Engineer: The target is the cytotoxic translational repressor of a toxin-antitoxin stability system from the Stenosarchaea group.

Its sequence is: MVAGPKARAFIDLLPVKDQQIIVTTLDRLAAGPWPGKGGDKEKLVLPGGIISYRIHVGRRYTAFYTIDKEAKRVLVHFVMTIEQAHKKYGR

The starting nanobody, numbered sequentially along its chain, is: QLQLVESGGGLVQAGGSMRLSCAASRNIDFAVLGWHRQAPGKQRELVAKIKWDRPEYADSVKGRFTISRDNTKNTVYLQMNSLKVEDTAVYYCAARRIGSSTIYWGQGTQVTVSS

The predicted pose of the binder on its target:
Amino acid sequence: MVAGPKARAFIDLLPVKDQQIIVTTLDRLAAGPWPGKGGDKEKLVLPGGIISYRIHVGRRYTAFYTIDKEAKRVLVHFVMTIEQAHKKYGR
Amino acid sequence: QLQLVESGGGLVQAGGSMRLSCAASRNIDFAVLGWHRQAPGKQRELVAKIKWDRPEYADSVKGRFTISRDNTKNTVYLQMNSLKVEDTAVYYCAARRIGSSTIYWGQGTQVTVSS
């Protein structure tokens, strides 16, 4: 799993407790990045047909990621507040 | 429960090079990784650390040592060039998860630089 530059910058500015919550949740993505029945992960189809995913992190943050199946790797592009995620992707 | 195992230490002539490796028992994607060293009679000191892709070095090793990581192999490296006798020490790998104060240490590997 790899965190991109914008995700890293956001995590670094957070309180240590929130950093721990995000890192713990993102570590679990390596074992199960695909959406299931639990609803914590969601597939997104973005403009241009780009496939992305999101995961809720506690009740405060959302992380956006893609899956590289050939490399068996998850790339986390963004981490943001739930409010920021709703503004960017709706509701 | 992160276990760290160092390798690559040994005897090297001054001016020479050596590469240390540290294998982690779990993924290191969200860890701050580092190398420390302890010479006889001295306190353990930070040599290099890396958070994300941003390395930091002790002044005494800048330009000579390079820390790097390969998250796909759960391994962190220390490339040591232009070695000096004062670099003689036991080198320890260290790891800390981002957001945690707990530090995991390896057992250490001896590096001896002869003149």
């Amino acid at each position: 799993m790899v965190a991109g530059p914008k995700a890293r910058a956001f995590i670094d500015l957070l309180p240590v407790k929130d950093q721990q919550i995000i890192v713990t949740t993102l570590d679990r993505l390596a074992a199960g990045p695909w959406p299931g029945k639990g609803g914590d992960k969601e597939k997104l189809v973005l403009p241009g047909g780009i496939i992305s995913y999101r995961i809720h992190v506690g009740r405060r943050y959302t992380a956006f990621y893609t899956i590289d199946k050939e490399a068996k790797r998850v790339l986390v592009h963004f981490v943001m507040t739930i409010e920021q995620a709703h503004k960017k992707y709706g509701r | 429960q992160l276990q760290l195992v160092e390798s690559g230490g040994g005897l090297v002539q001054a001016g020479g090079s050596m590469r240390l490796s540290c294998a982690a028992s779990r993924n290191i994607d969200f860890a701050v990784l580092g190398w420390h060293r302890q010479a006889p009679g001295k306190q353990r000191e930070l040599v290099a650390k890396i958070k994300w892709d941003r390395p930091e070095y002790a002044d005494s090793v800048k330009g000579r040592f390079t820390i790097s990581r390969d998250n796909t192999k759960n391994t962190v490296y220390l490339q040591m060039n232009s070695l000096k006798v004062e670099d003689t020490a036991v080198y320890y790998c260290a790891a800390r998860r981002i957001g945690s104060s707990t530090i995991y240490w390896g057992q250490g590997t001896q590096v001896t630089v002869s003149s």

Analyst: All structures and binding changes here are computational predictions, not measurements.

Engineer: True or false: W52E/I98Y strengthens the binder's predicted hold on the target.

Analyst: False; predicted binding gets far weaker. In CDR2, binder W52 rests against target R8, I11 and D12 and hydrogen-bonds to D12, while I98 in CDR3 meets target Q19 and V23. The candidate has no reliable placement. Trading an aromatic ring for negative charge near target D12 may hurt, but either mutation could be responsible.

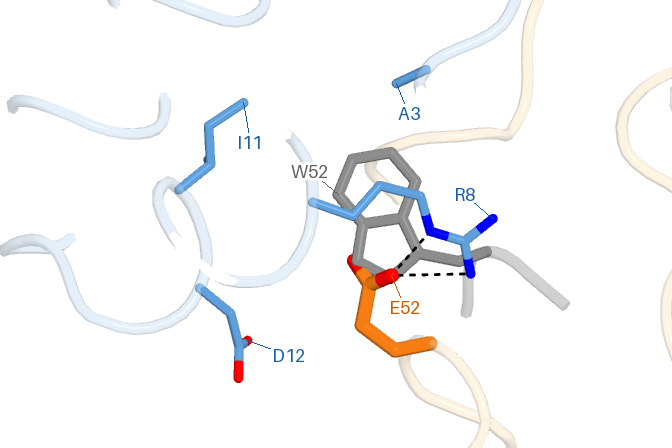
W52E beside target R8, I11 and D12, with the old side chain gray, the new one orange and target residues blue. These views use one predicted model apiece and draw its polar contacts as dashes; some don't hold up in repeat predictions, and the text doesn't count them.

Engineer: Would the binder fare better or worse after R97S/G99S?

Analyst: Far worse, by prediction, with no dependable bound arrangement. In CDR3, serine cannot reproduce binder R97's salt bridge to target D27. Binder G99 only grazes target V16, Q19 and Q20, though a side chain there might restrict the loop.

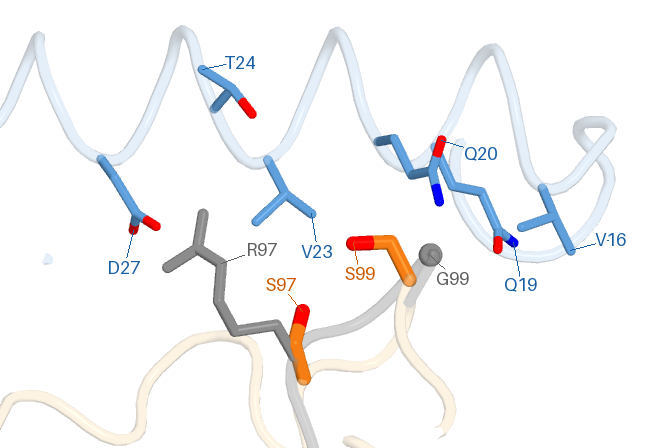
R97S/G99S with target V16, Q19, Q20 and D27.

Engineer: Could D29E/R97W boost predicted affinity?

Analyst: Yes, it likely does, and this becomes the baseline. In CDR1, binder D29 contacts only target M1, including a backbone hydrogen bond. The longer E29 lies against target M1 and V2, hydrogen-bonds to A3's backbone and forms a salt bridge with R8. Binder W97 gives up the bridge to target D27 and finds no stable partner, while binder F30 gains contact with D27. Glutamate's reach may explain the gain, but the mutations are not tested separately.

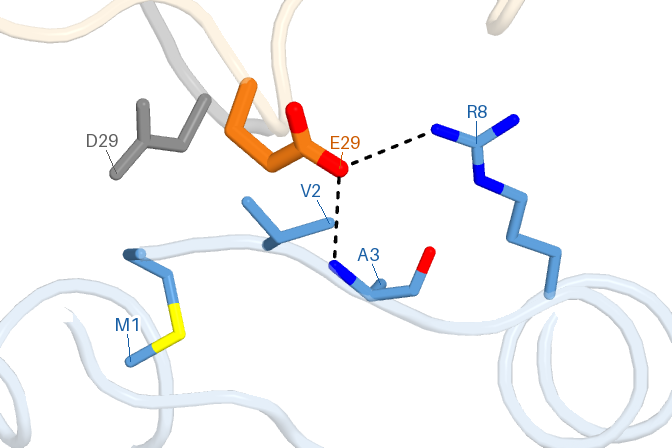
D29E with target M1, V2, A3 and R8.

Engineer: True or false: W52Y/G99T improves predicted binding over that baseline.

Analyst: False; computed binding is much weaker, and the pose is uncertain. Binder W52 sits against target A3, R8 and I11 while hydrogen-bonding to D12. Tyrosine may not match that geometry, or branched threonine may strain CDR3 where glycine fits.

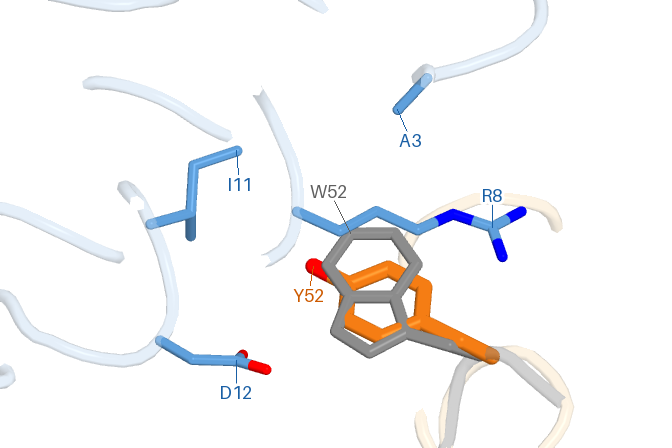
W52Y laid onto the earlier design's pose, with target A3, R8, I11 and D12.

Engineer: Is the binder better or worse off with R54G?

Analyst: Much worse, the prediction says, and no convincing complex emerges. This lone CDR2 mutation removes the side chain that forms a salt bridge with target D12. That suggests the charge pair matters, although glycine may also loosen the loop.

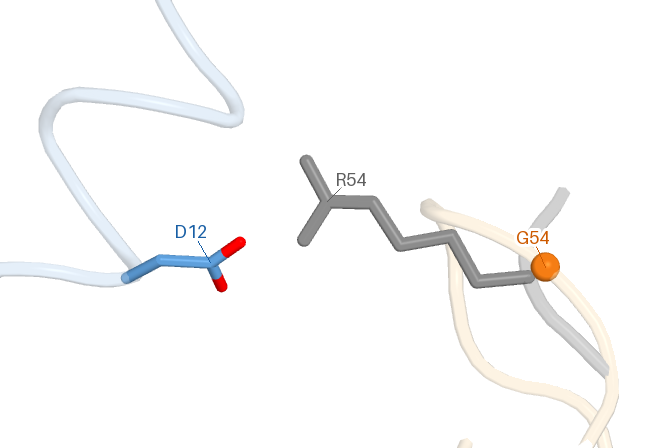
R54G laid onto the earlier design's pose, with target D12.

Engineer: Could R26N/G99T raise modelled affinity?

Analyst: No, it likely falls sharply. In the baseline, binder R26 in CDR1 forms a salt bridge with target D27, which neutral asparagine cannot keep. Threonine again adds bulk near target V16, Q19 and Q20. Without a trustworthy pose, both remain suspects.

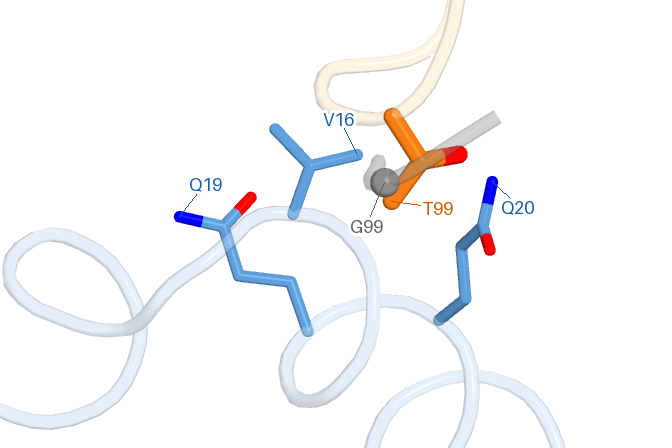
G99T with target V16, Q19 and Q20.

Engineer: True or false: W52E/D53S tightens predicted binding.

Analyst: False; it is predicted to weaken greatly, leaving the placement unresolved. Binder D53 only brushes target R8 in the baseline, so losing W52's ring and putting an acid near target D12 seems the likelier cause, though the pair cannot prove it.

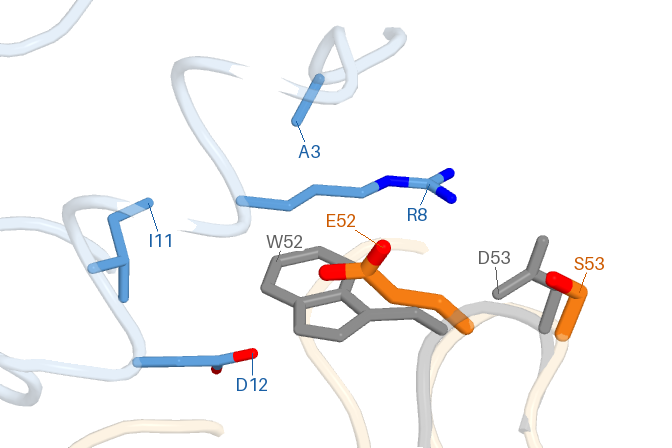
W52E/D53S laid onto the earlier design's pose, with target A3, R8, I11 and D12.

Engineer: Would N27M/I98T make things better or worse?

Analyst: Far worse, as modelled. Binder N27 in CDR1 skims target M1 and D27, whereas M27 settles against both and A30. Binder T98 keeps isoleucine's partners, target Q19 and V23, but binder F30 loses target D27 and binder W52 loses target A3. Smaller, polar threonine may suit the hydrophobic valine poorly even while touching it.

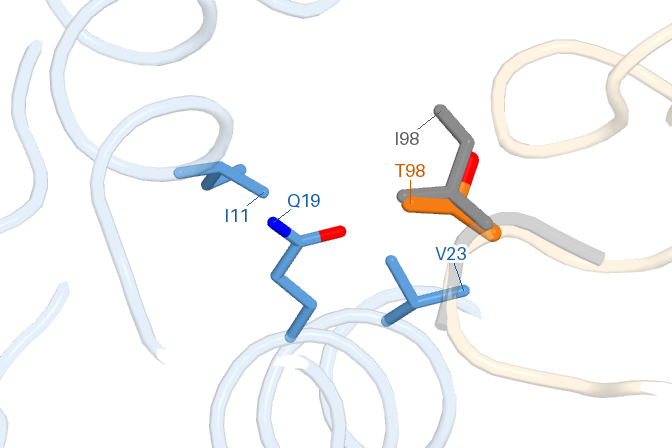
I98T with target I11, Q19 and V23.

Engineer: Could F30L/I98T increase expected affinity?

Analyst: No, a large drop is expected. Binder F30 in CDR1 covers target M1, A3, V23, L26 and D27. Leucine keeps all but A3, which binder W52 also loses, and T98 still meets target Q19 and V23. Both mutations shrink the nonpolar surface facing V23, a plausible cost.

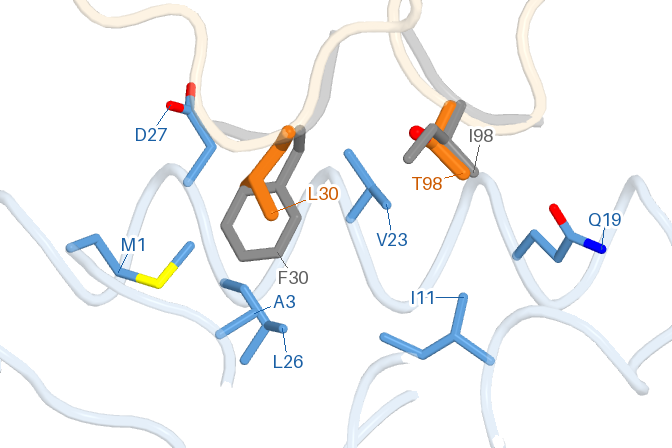
F30L/I98T with target M1, A3, Q19, V23, L26 and D27.

Engineer: True or false: A31L/I98F strengthens modelled binding.

Analyst: False; modelled binding gets weaker. Binder position 31, in CDR1, has no lasting target contact either way. F98 keeps target V23 but loses Q19, which now hydrogen-bonds to binder K51. Target D27 gains contact with binder W97 and loses binder F30. The ring may fit less well than isoleucine, but its effect is not isolated.

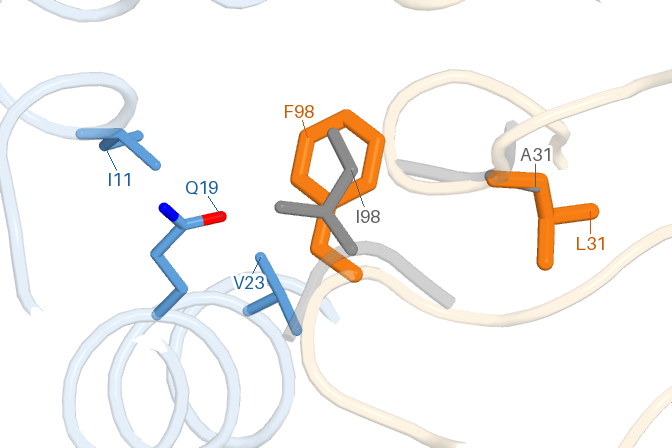
A31L/I98F with target I11, Q19 and V23.

Engineer: Better or worse after F30R/K51N?

Analyst: Far worse in the prediction, with no settled pose. Arginine brings charge to the hydrophobic patch of target M1, V23 and L26, while asparagine removes the salt bridge from binder K51 in CDR2 to target D12. Either could be costly.

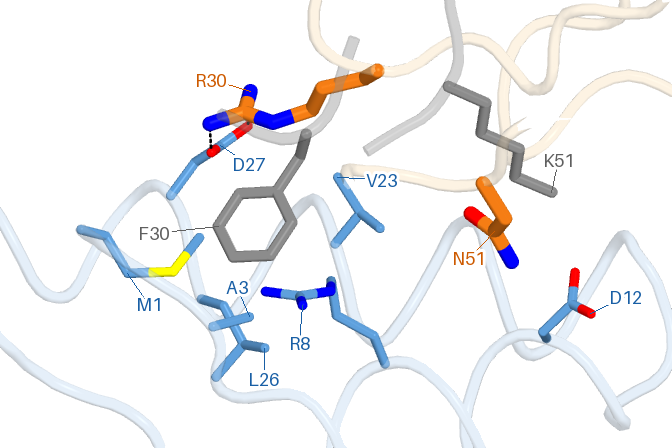
F30R/K51N with target M1, D12, V23 and L26.

Engineer: Could S101T lift predicted affinity?

Analyst: No, it likely stays about level, so the baseline stands. Neither serine nor threonine at this CDR3 position steadily engages the target, which may be why an extra methyl group matters little.

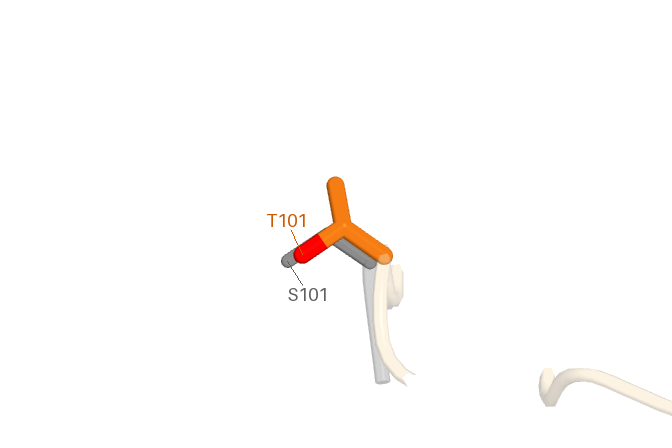
S101T, with no target residue close enough to be drawn.

Engineer: True or false: F30Y/G99H improves computed binding.

Analyst: False; computed binding falls steeply, and the candidate cannot be placed reliably. Tyrosine adds a hydroxyl where binder F30 meets largely nonpolar target side chains. Histidine adds a ring where binder G99 passes close to target V16, Q19 and Q20. Burying the hydroxyl or crowding that helix could explain it.

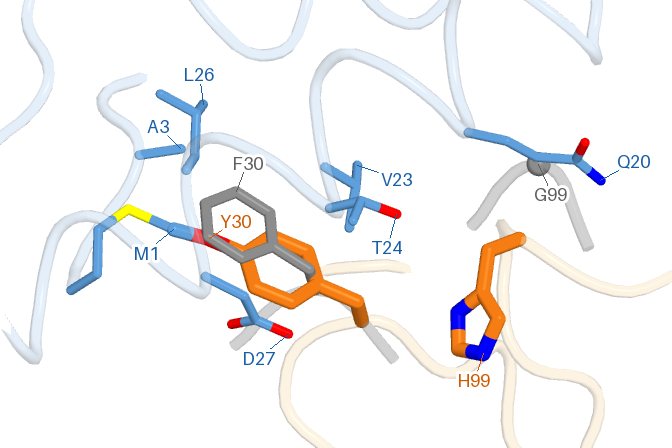
F30Y/G99H with target M1, Q20, V23, L26 and D27.

Engineer: Would the binder do better or worse with N27L/D53W?

Analyst: Much worse, according to the prediction, with no credible pose. Binder N27 only lightly touches target M1 and D27, as binder D53 does target R8, so the old contacts do not explain the loss. Tryptophan's bulk beside binder W52 is one possibility.

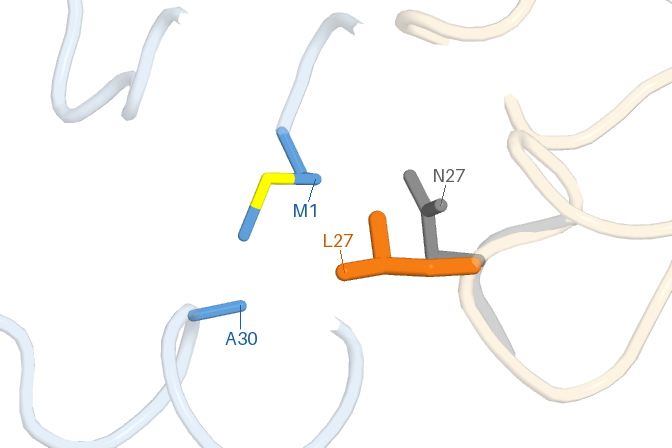
N27L with target M1 and A30.

Engineer: Could N27E/K51R boost computed affinity?

Analyst: Yes, it likely rises, and both mutations join the baseline. Binder E27 stays peripheral, grazing target A30 as well as M1 and D27. Binder R51 retains lysine's salt bridge to target D12, and binder W97 gains a hydrogen bond to target D27. Arginine's broad charged group may pair better with aspartate, but neither mutation can take sole credit.

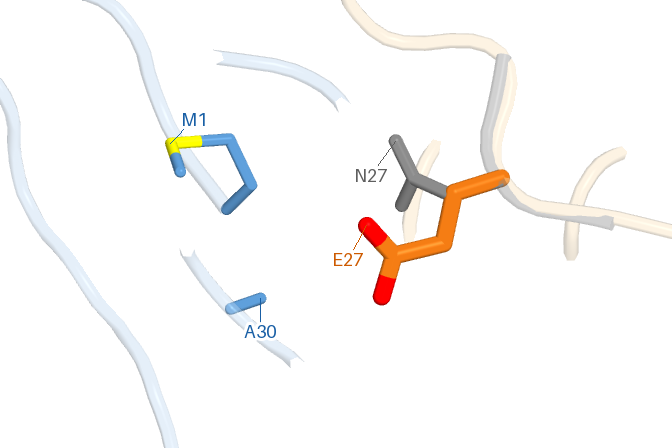
N27E with target M1 and A30.

Engineer: True or false: A31W strengthens predicted binding.

Analyst: True, predicted binding improves, and W31 enters the baseline. Like alanine, it makes no stable target contact. Elsewhere, binder R51 gains a hydrogen bond to target Q19, and binder W97 trades its hydrogen bond to target D27 for packing and a hydrogen bond with T24. The benefit seems indirect, perhaps from repositioning neighbouring side chains.

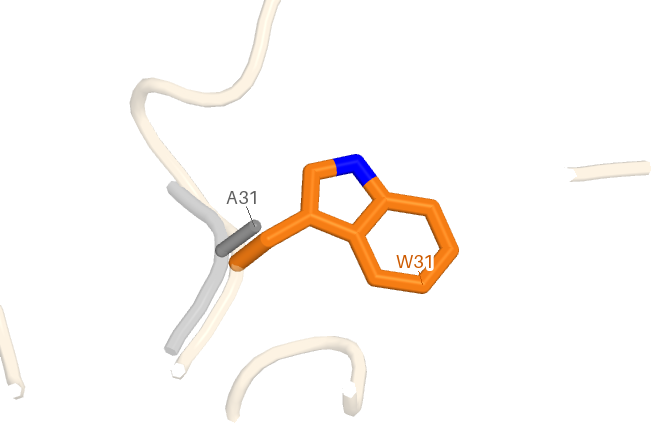
A31W, with no target residue near enough to be drawn.

Engineer: Is the binder better or worse after W52L?

Analyst: Far worse, by prediction. Leucine touches target I11 and D12 but lacks tryptophan's contacts with A3 and R8 and its hydrogen bond to D12. Binder R51 also loses its bridge to D12, and binder E29 and F30 lose target V2 and D27, respectively. New packing of binder E29 on target R8 and binder I98 on target Q20 apparently cannot compensate. Hydrophobicity alone seems insufficient here.

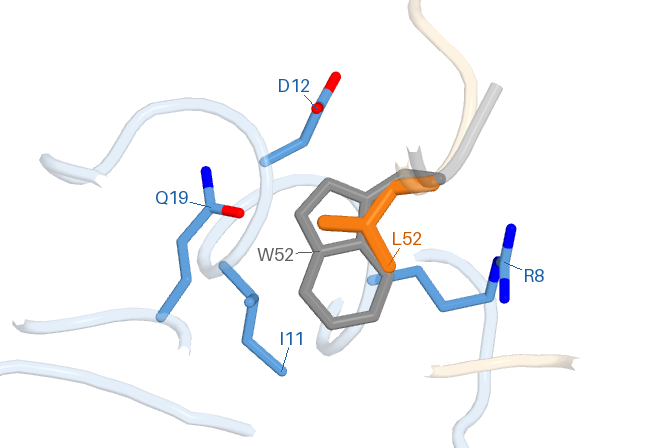
W52L with the old binder laid onto the new pose, beside target R8, I11, D12 and Q19.

Engineer: Which design comes out best overall?

Analyst: The one carrying N27E/D29E/A31W/K51R/R97W. It is predicted to bind far better than the start, with a confidently modelled interface.

Its sequence is: QLQLVESGGGLVQAGGSMRLSCAASREIEFWVLGWHRQAPGKQRELVAKIRWDRPEYADSVKGRFTISRDNTKNTVYLQMNSLKVEDTAVYYCAARWIGSSTIYWGQGTQVTVSS

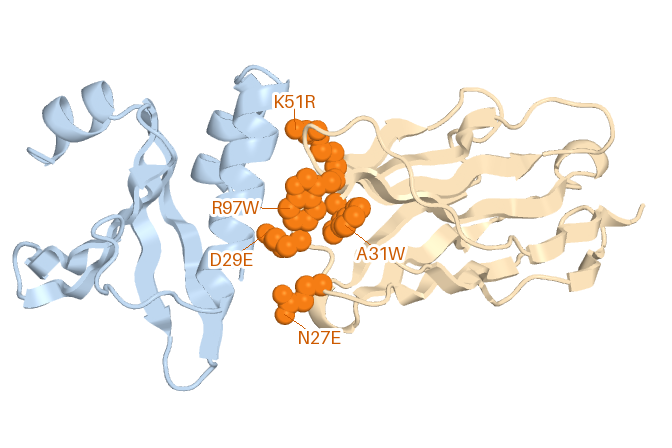
The whole final complex, with the target pale blue, the binder pale orange and side chains that differ from the start as orange spheres.

Engineer: What does this target want from a binder?

Analyst: The predictions favor hydrophobic packing flanked by charge pairs. Binder F30 covers target M1, V23 and L26, with I98 also against V23 and W97 along V23, T24 and D27. Binder W52 supplies a broad ring for target A3, R8 and I11, plus a hydrogen bond to D12. Around these, binder R51 and R54 pair with target D12, binder R26 pairs with target D27, and binder E29 reaches target R8 and the A3 backbone. Tryptophan at binder position 31 appears to help indirectly.

The predictions most directly disfavor W52L and R54G. They also argue against replacing binder F30, I98 or G99, though those mutations appear only in pairs, so their individual costs remain uncertain.